# Antibody variants against a Duganella DUF2917 protein

The target was a DUF2917 domain-containing protein from Duganella.

Target sequence: MKPQLISVQQGQAEYRLSENHPLRIAHAAGRRIECLDGTAWITAYNEKTDFVLRRGQSFEVPNDGLMLIEAVGASMVRVRLPAARPSRFRRAVGFLLRN

Starting antibody Fv, numbered sequentially along each chain: VH: QVQLVQSGAEVKKPGASVKVSCKGSGYDFEDYYMHWVRQAPGQRLEWIGEILPEDGDTKYNQKFKGRVTLTVDISASTAYMELSSLRSEDTAVYYCARARFHRRSPKGIWGQGTLVTVSS VL: DVVMTQSPLSLPVTPGEPASISCRSSQSLVTSNGKTLLNWYLQKPGQSPQLLIYGASNRHSGVPDRFSGSGSGTDFTLKISRVEAEDVGVYYCMQTLHTPYTFGQGTKVEIK

Predicted starting complex, target first:
Amino acid sequence: MKPQLISVQQGQAEYRLSENHPLRIAHAAGRRIECLDGTAWITAYNEKTDFVLRRGQSFEVPNDGLMLIEAVGASMVRVRLPAARPSRFRRAVGFLLRN
Amino acid sequence: QVQLVQSGAEVKKPGASVKVSCKGSGYDFEDYYMHWVRQAPGQRLEWIGEILPEDGDTKYNQKFKGRVTLTVDISASTAYMELSSLRSEDTAVYYCARARFHRRSPKGIWGQGTLVTVSS
Amino acid sequence: DVVMTQSPLSLPVTPGEPASISCRSSQSLVTSNGKTLLNWYLQKPGQSPQLLIYGASNRHSGVPDRFSGSGSGTDFTLKISRVEAEDVGVYYCMQTLHTPYTFGQGTKVEIK
């Protein structure tokens, strides 16, 4: 249900994702999100549309704002440079993610 | 599983108000836009507006501006649509629908609908 | 408001035969980064709308592959390769690029 940190290795972290309970990441500009399995649905700050990653596809985080990631069904993703941690901004998520 | 369960049918007289509820379950309610859409008998679907529960941000179809108010109660995981100054042409089935994160995202989860009948 | 125009409005079909539904918008539905914000819904008799296609051509989870969407800009098509009895209902296109979001008139698909 909640995002699960599966492993941490030098320079990366891997998460198991489900629908309806997004992984929240901030301050991650330039990091790379790689879909290892299933399909990941991503919304990044100040972007007009969502990004959908299938297995084997990757995405460079475009800015340091809040990013939400969930699975379509189930998914596993790798975040390169595992020092980045999920953000828990309570207010203004919609302001940050709106066009 | 994710569900949107709406309040029951309403019968109202012209000039009254109606408040329809939509309870969401099985997901992080505050993170997803809730949309409201209606369908009058024999007519196309019509978008009413949207609200993000987390900060209460709203946008309304200008056709309904001044008569519609969207609200949420996060602790109850419930969205509300209130329509005032009812007219006979407001007779319709009213739906709530959940999008993904972005307001423009596809609406993949719909409530069962609430029939509102406005008659004298 | 962006006007969405569907054709035909009524489509009687024989089971097993293909069906094709057209949707035209009065404005382009393509964003500056090339994404198309056109969705297709099916409303079965007595039910709420259900999402079939998003982004003009992507099937929603659980949608059979006999459904396909195509098109770009202002002209879009939904195809059903072999209509089944469970496919009857009213099909709507919807745009979500321009506020207010708008739907087509609907295309009623029924068995003849």

All structures and binding effects here were computed, not measured.

## 1. L:T31H

The first replacement was L:T31H (L: and H: mark the antibody's light and heavy chains, while target residues have no prefix). The threonine rested against T49.

Predicted affinity was essentially unaltered, so the starting design remained the reference, the best so far. The antibody adopted a different pose, with histidine hydrogen-bonding to W41 and D50, apparently an even trade.

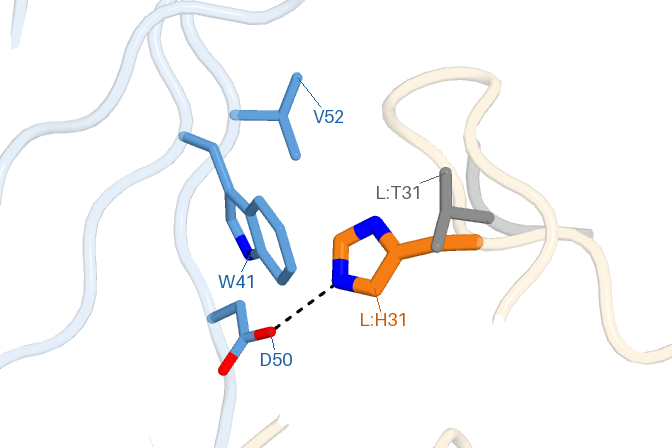
L:T31H, with the old side chain in gray, the new one in orange, and target residues W41, D50 and V52 in blue. Only one of the repeated predictions is pictured each time, with dashes for its possible hydrogen bonds; a bond that most other predictions lack is treated as absent in the text.

## 2. H:Y32Q

H:Y32Q removed a tyrosine that lay against N20 and E70, hydrogen-bonding to E70 and the N20 backbone.

Predicted binding moved downward, and the variant was dropped. It could not be placed reliably on the target. Glutamine can form hydrogen bonds, but probably lacked the ring's reach and packing surface.

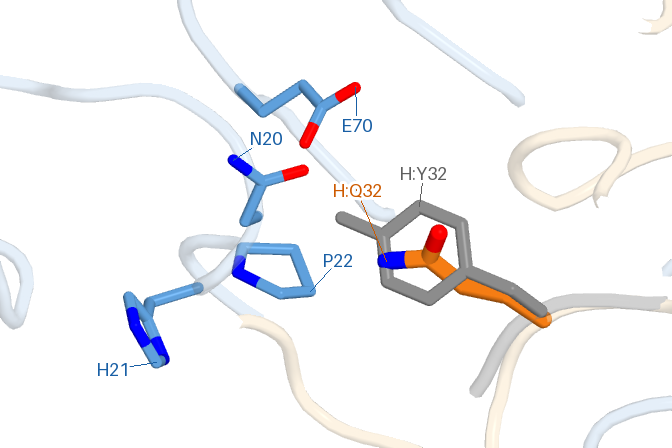
H:Y32Q on the reference pose, beside N20, H21, P22 and E70.

## 3. H:Y33R, H:R104S and H:S105R

This variant combined H:Y33R, H:R104S and H:S105R. H:Y33 had no consistent contact, H:R104 sat near the similarly positive K48, and H:S105 hydrogen-bonded to D50.

With these replacements, predicted binding went up, and the variant became the reference. The pose shifted: H:E30 and H:E54 gained salt bridges to R24, while H:R100 lost its bridge to E70. The new residues at most grazed the target. Relieving repulsion with K48 may have helped, though no replacement was isolated.

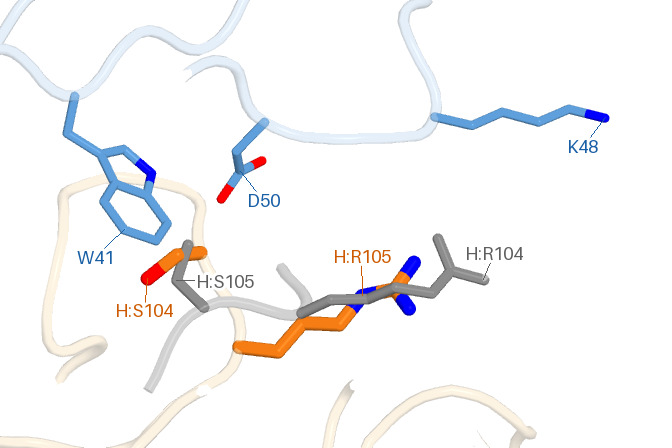
H:R104S and H:S105R near W41, K48 and D50.

## 4. H:H102K

H:H102K changed a histidine in the third heavy-chain binding loop. In the new reference, it packed against W41, T43, L68 and I69 and hydrogen-bonded to T43 and E70.

For this antibody, lysine hindered predicted binding and was not kept. No dependable pose emerged, but a flexible, charged chain may have suited this partly hydrophobic patch poorly.

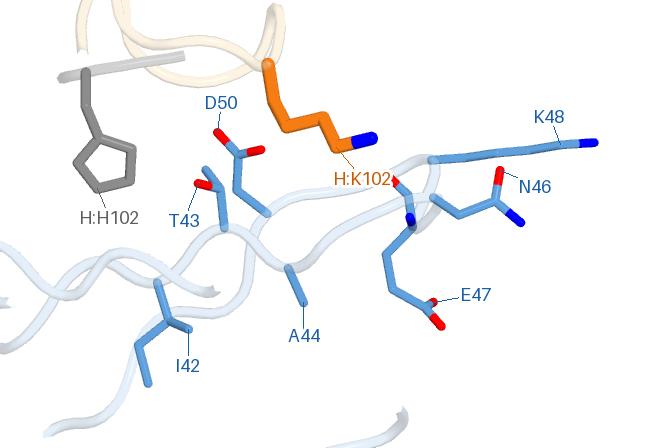
H:H102K on the reference pose, near T43, A44, E47 and K48.

## 5. H:D28Y, H:D31F and H:H102F

H:D28Y, H:D31F and H:H102F came together. H:D28 bonded to K2, H21 and the N20 backbone. H:D31 paired with R24 and touched P22 and L68, while H:H102 lay against T43 and its neighbors.

The short version: likely far worse binding, so the reference stood. The complex could not be modelled with confidence. Losing the aspartates' salt bridges to K2 and R24 was one plausible cost, and added bulk another.

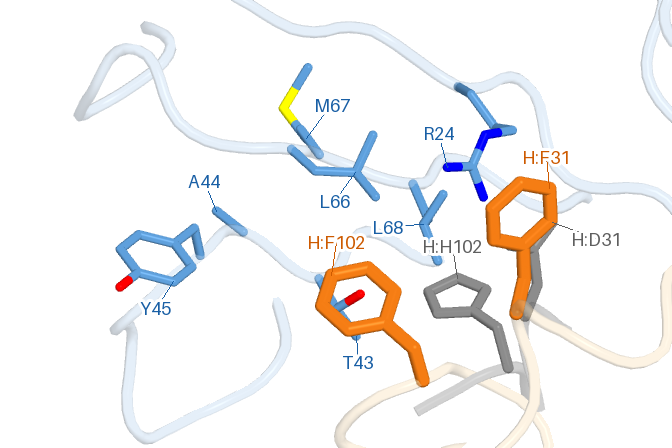
H:H102F and H:D31F on the reference pose, near R24, T43, Y45 and L68.

## 6. H:H102R

H:H102R put arginine in place of the histidine bonded to T43 and E70.

Predicted affinity was compromised, and histidine stayed. Arginine lay along T43 through E47 and hydrogen-bonded to the A44 backbone. That apparently did not repay the position's lost contacts with W41, L68 and E70.

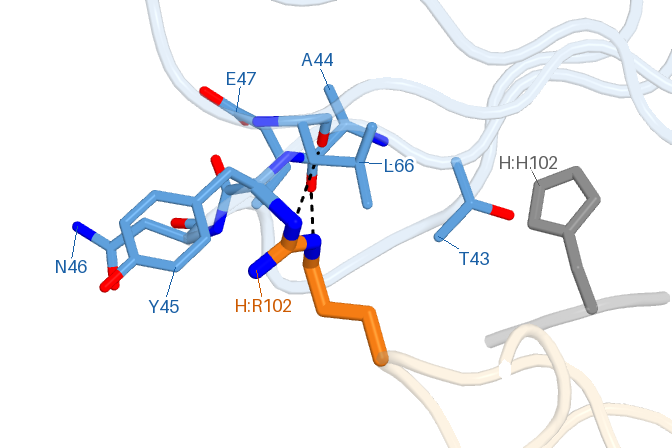
H:H102R beside T43, A44, Y45, N46 and E47.

## 7. H:H102I

H:H102I exchanged the same hydrogen-bonding histidine for a branched hydrocarbon.

The predicted direction for binding was downward, and the reference held. Isoleucine touched only T43, and the H:E30 bridge to R24 disappeared. It probably took up room without replacing the histidine's polar contacts.

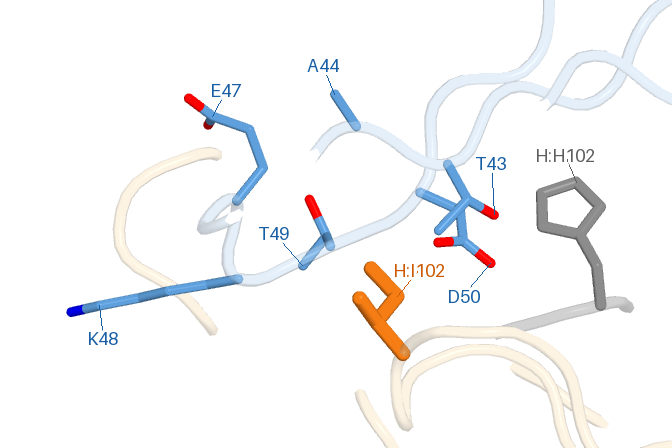
H:H102I near T43, A44, K48 and D50.

## 8. H:Y27Q, H:S104I and H:R105W

Next came H:Y27Q, H:S104I and H:R105W. The tyrosine leaned on N20, the serine brushed W41 and D50, and the arginine just reached K48.

With all three in place, predicted binding went down sharply, and none was kept. No reliable pose was available to explain why. Lost packing at N20 or crowding in the loop could have contributed.

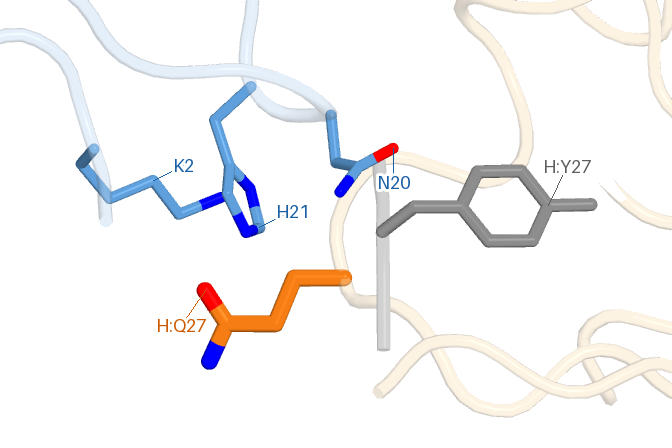
H:Y27Q on the reference pose, near K2, N20 and H21.

## 9. H:D28Y, H:H102F and L:K35N

Here H:D28Y and H:H102F were joined by L:K35N. The aspartate held K2, N20 and H21, the histidine bonded to T43 and E70, and the lysine skimmed D50 and V52.

This combination greatly hindered predicted binding and was discarded. Its placement was uncertain. Sharing two replacements with variant 5 cast suspicion on that pair, without singling out either.

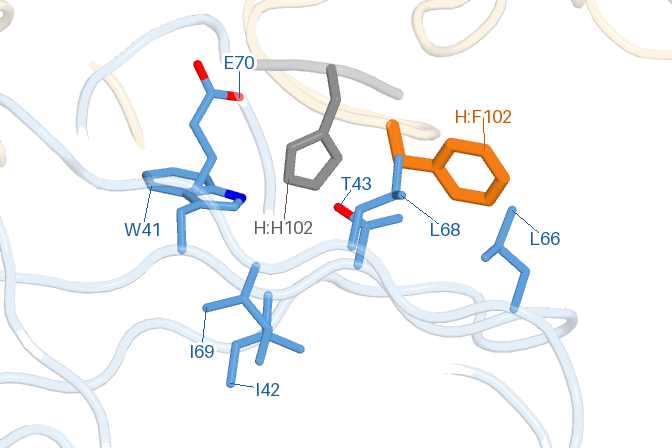
H:H102F among W41, T43, L68 and E70.

## 10. H:Y27F, H:H102G and L:T31H

This variant made H:Y27F, H:H102G and L:T31H. The old residues touched N20, the patch around T43 and E70, and T49, respectively.

In short, binding was likely better, and this became the reference. Phenylalanine kept the N20 contact, glycine retained a backbone hydrogen bond to E70, and L:H31 packed against K48 and T49. Nearby, H:F101 gained contact with E70 and H:S104 bonded to D50.

Glycine may have let the loop settle in a way larger replacements could not, but the credit belonged to the trio.

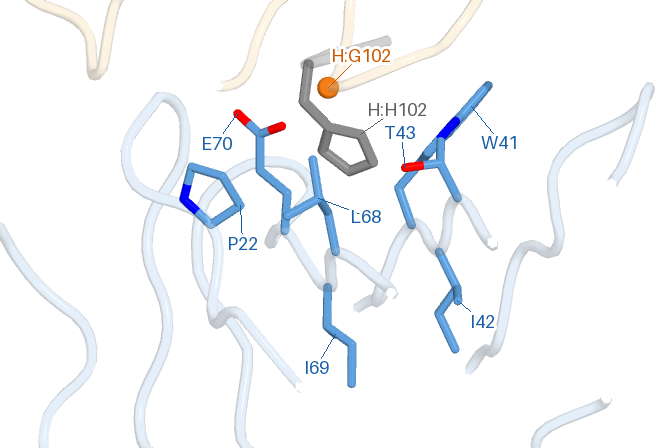
H:H102G among P22, W41, T43, L68 and E70.

## 11. H:E30D, L:H31R and L:Y54I

H:E30D shortened an acid paired with R24, L:H31R replaced the ring against K48 and T49, and L:Y54I changed a framework tyrosine resting on W41.

Predicted affinity was severely compromised, leaving the reference in place. Without a trustworthy pose, the causes stayed speculative: arginine may have repelled K48, and isoleucine may have covered W41 poorly.

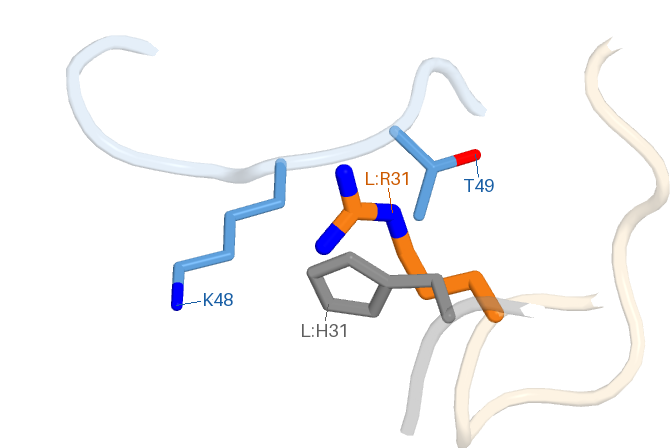
L:H31R beside K48 and T49.

## 12. H:D28Y, H:F101Y and L:L37Y

H:D28Y appeared again, now with H:F101Y and L:L37Y. The aspartate bonded to N20 and H21, the phenylalanine contacted E19, W41, E70 and V72, and the leucine touched T49.

Predicted binding headed steeply downward, and the variant was set aside with its pose unresolved. Each replacement added bulk at an existing contact, so crowding was plausible.

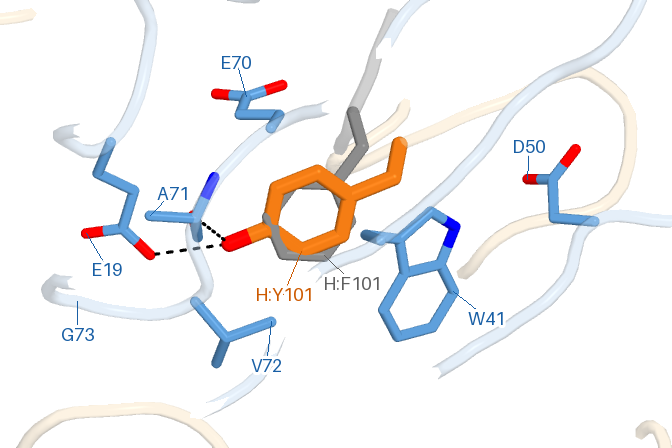
H:F101Y near E19, W41, E70 and V72.

## 13. H:S104G

H:S104G removed the serine that hydrogen-bonded to D50.

With glycine there, predicted binding roughly stayed put, as did the reference. Glycine made no lasting contact, and H:F101 lost W41, but H:R100 picked up W41 and E70. Gains and losses across the interface seemed to cancel.

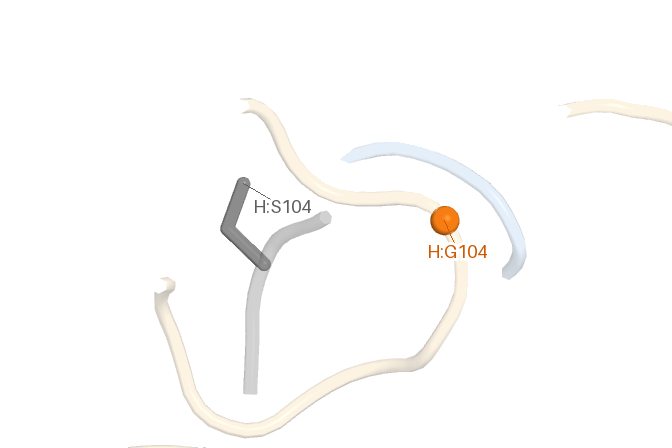
H:S104G, with no target residue close enough to be drawn.

## 14. L:K35N

L:K35N, now alone, replaced a lysine lying against T49.

For this antibody, it was predicted to be about binding-neutral and was not adopted. Asparagine hydrogen-bonded to T49 and touched the target's tail at L96, L97 and R98. Loss of the bond between H:S104 and D50 may have offset those additions.

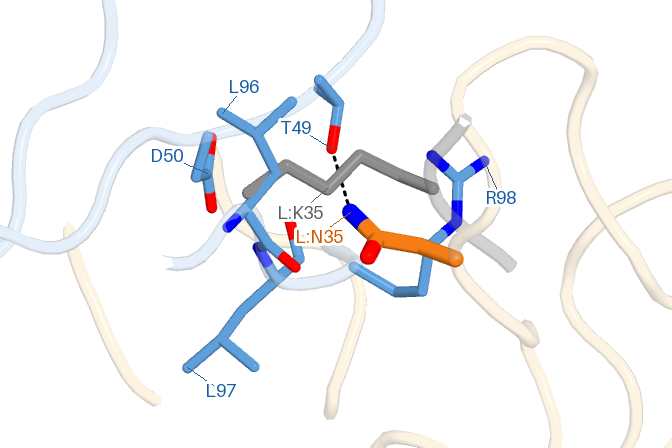
L:K35N with target residues T49, D50, L96, L97 and R98.

## 15. H:R105S

H:R105S restored the starting serine, replacing an arginine that packed against K48 and bonded to its backbone.

The short version: likely far better binding, and a new reference. Serine hydrogen-bonded to D50, H:R100 engaged W41 and E70, and H:F101 moved off those two residues. A small, neutral donor probably suited D50 while avoiding positive charge beside K48. This suggested that variant 3 had improved despite its H:S105R.

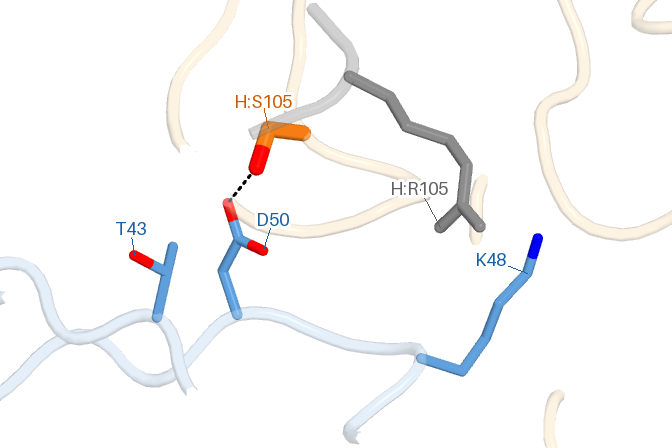
H:R105S near T43, K48 and D50.

## What the predictions favored

The best design overall came from variant 15 and was predicted to bind far better than the start. It carried H:Y27F, H:Y33R, H:H102G, H:R104S and L:T31H.

Final sequence: VH: QVQLVQSGAEVKKPGASVKVSCKGSGFDFEDYRMHWVRQAPGQRLEWIGEILPEDGDTKYNQKFKGRVTLTVDISASTAYMELSSLRSEDTAVYYCARARFGRSSPKGIWGQGTLVTVSS VL: DVVMTQSPLSLPVTPGEPASISCRSSQSLVHSNGKTLLNWYLQKPGQSPQLLIYGASNRHSGVPDRFSGSGSGTDFTLKISRVEAEDVGVYYCMQTLHTPYTFGQGTKVEIK

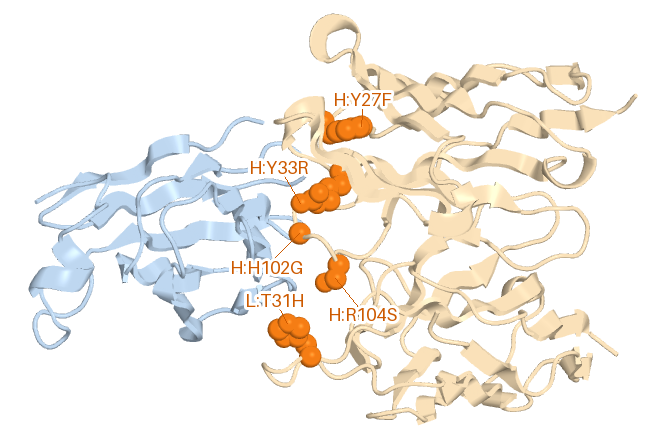
The final complex, with the target in pale blue, the antibody in pale orange, and side chains that differ from the start as orange spheres.

Around N20 and H21, the predictions favored aromatic rings at H:27 and H:32 and a hydrogen-bonding aspartate at H:28. Charges were matched, with H:D31 and H:E54 meeting R24, and H:R100 meeting E70. H:P106 and L:Y54 covered W41, H:F101 packed against T43, Y45, L66 and L68, and the first light-chain loop held K48 and T49.

In the third heavy-chain loop, the predictions favored small residues: glycine at H:102, serine or glycine at H:104 and, most clearly, serine at H:105. The choices to avoid were arginine beside K48, glutamine at H:32, and lysine, arginine or isoleucine at H:102. Added aromatic bulk, including H:D28Y, also fared poorly, though it was only tested in combinations.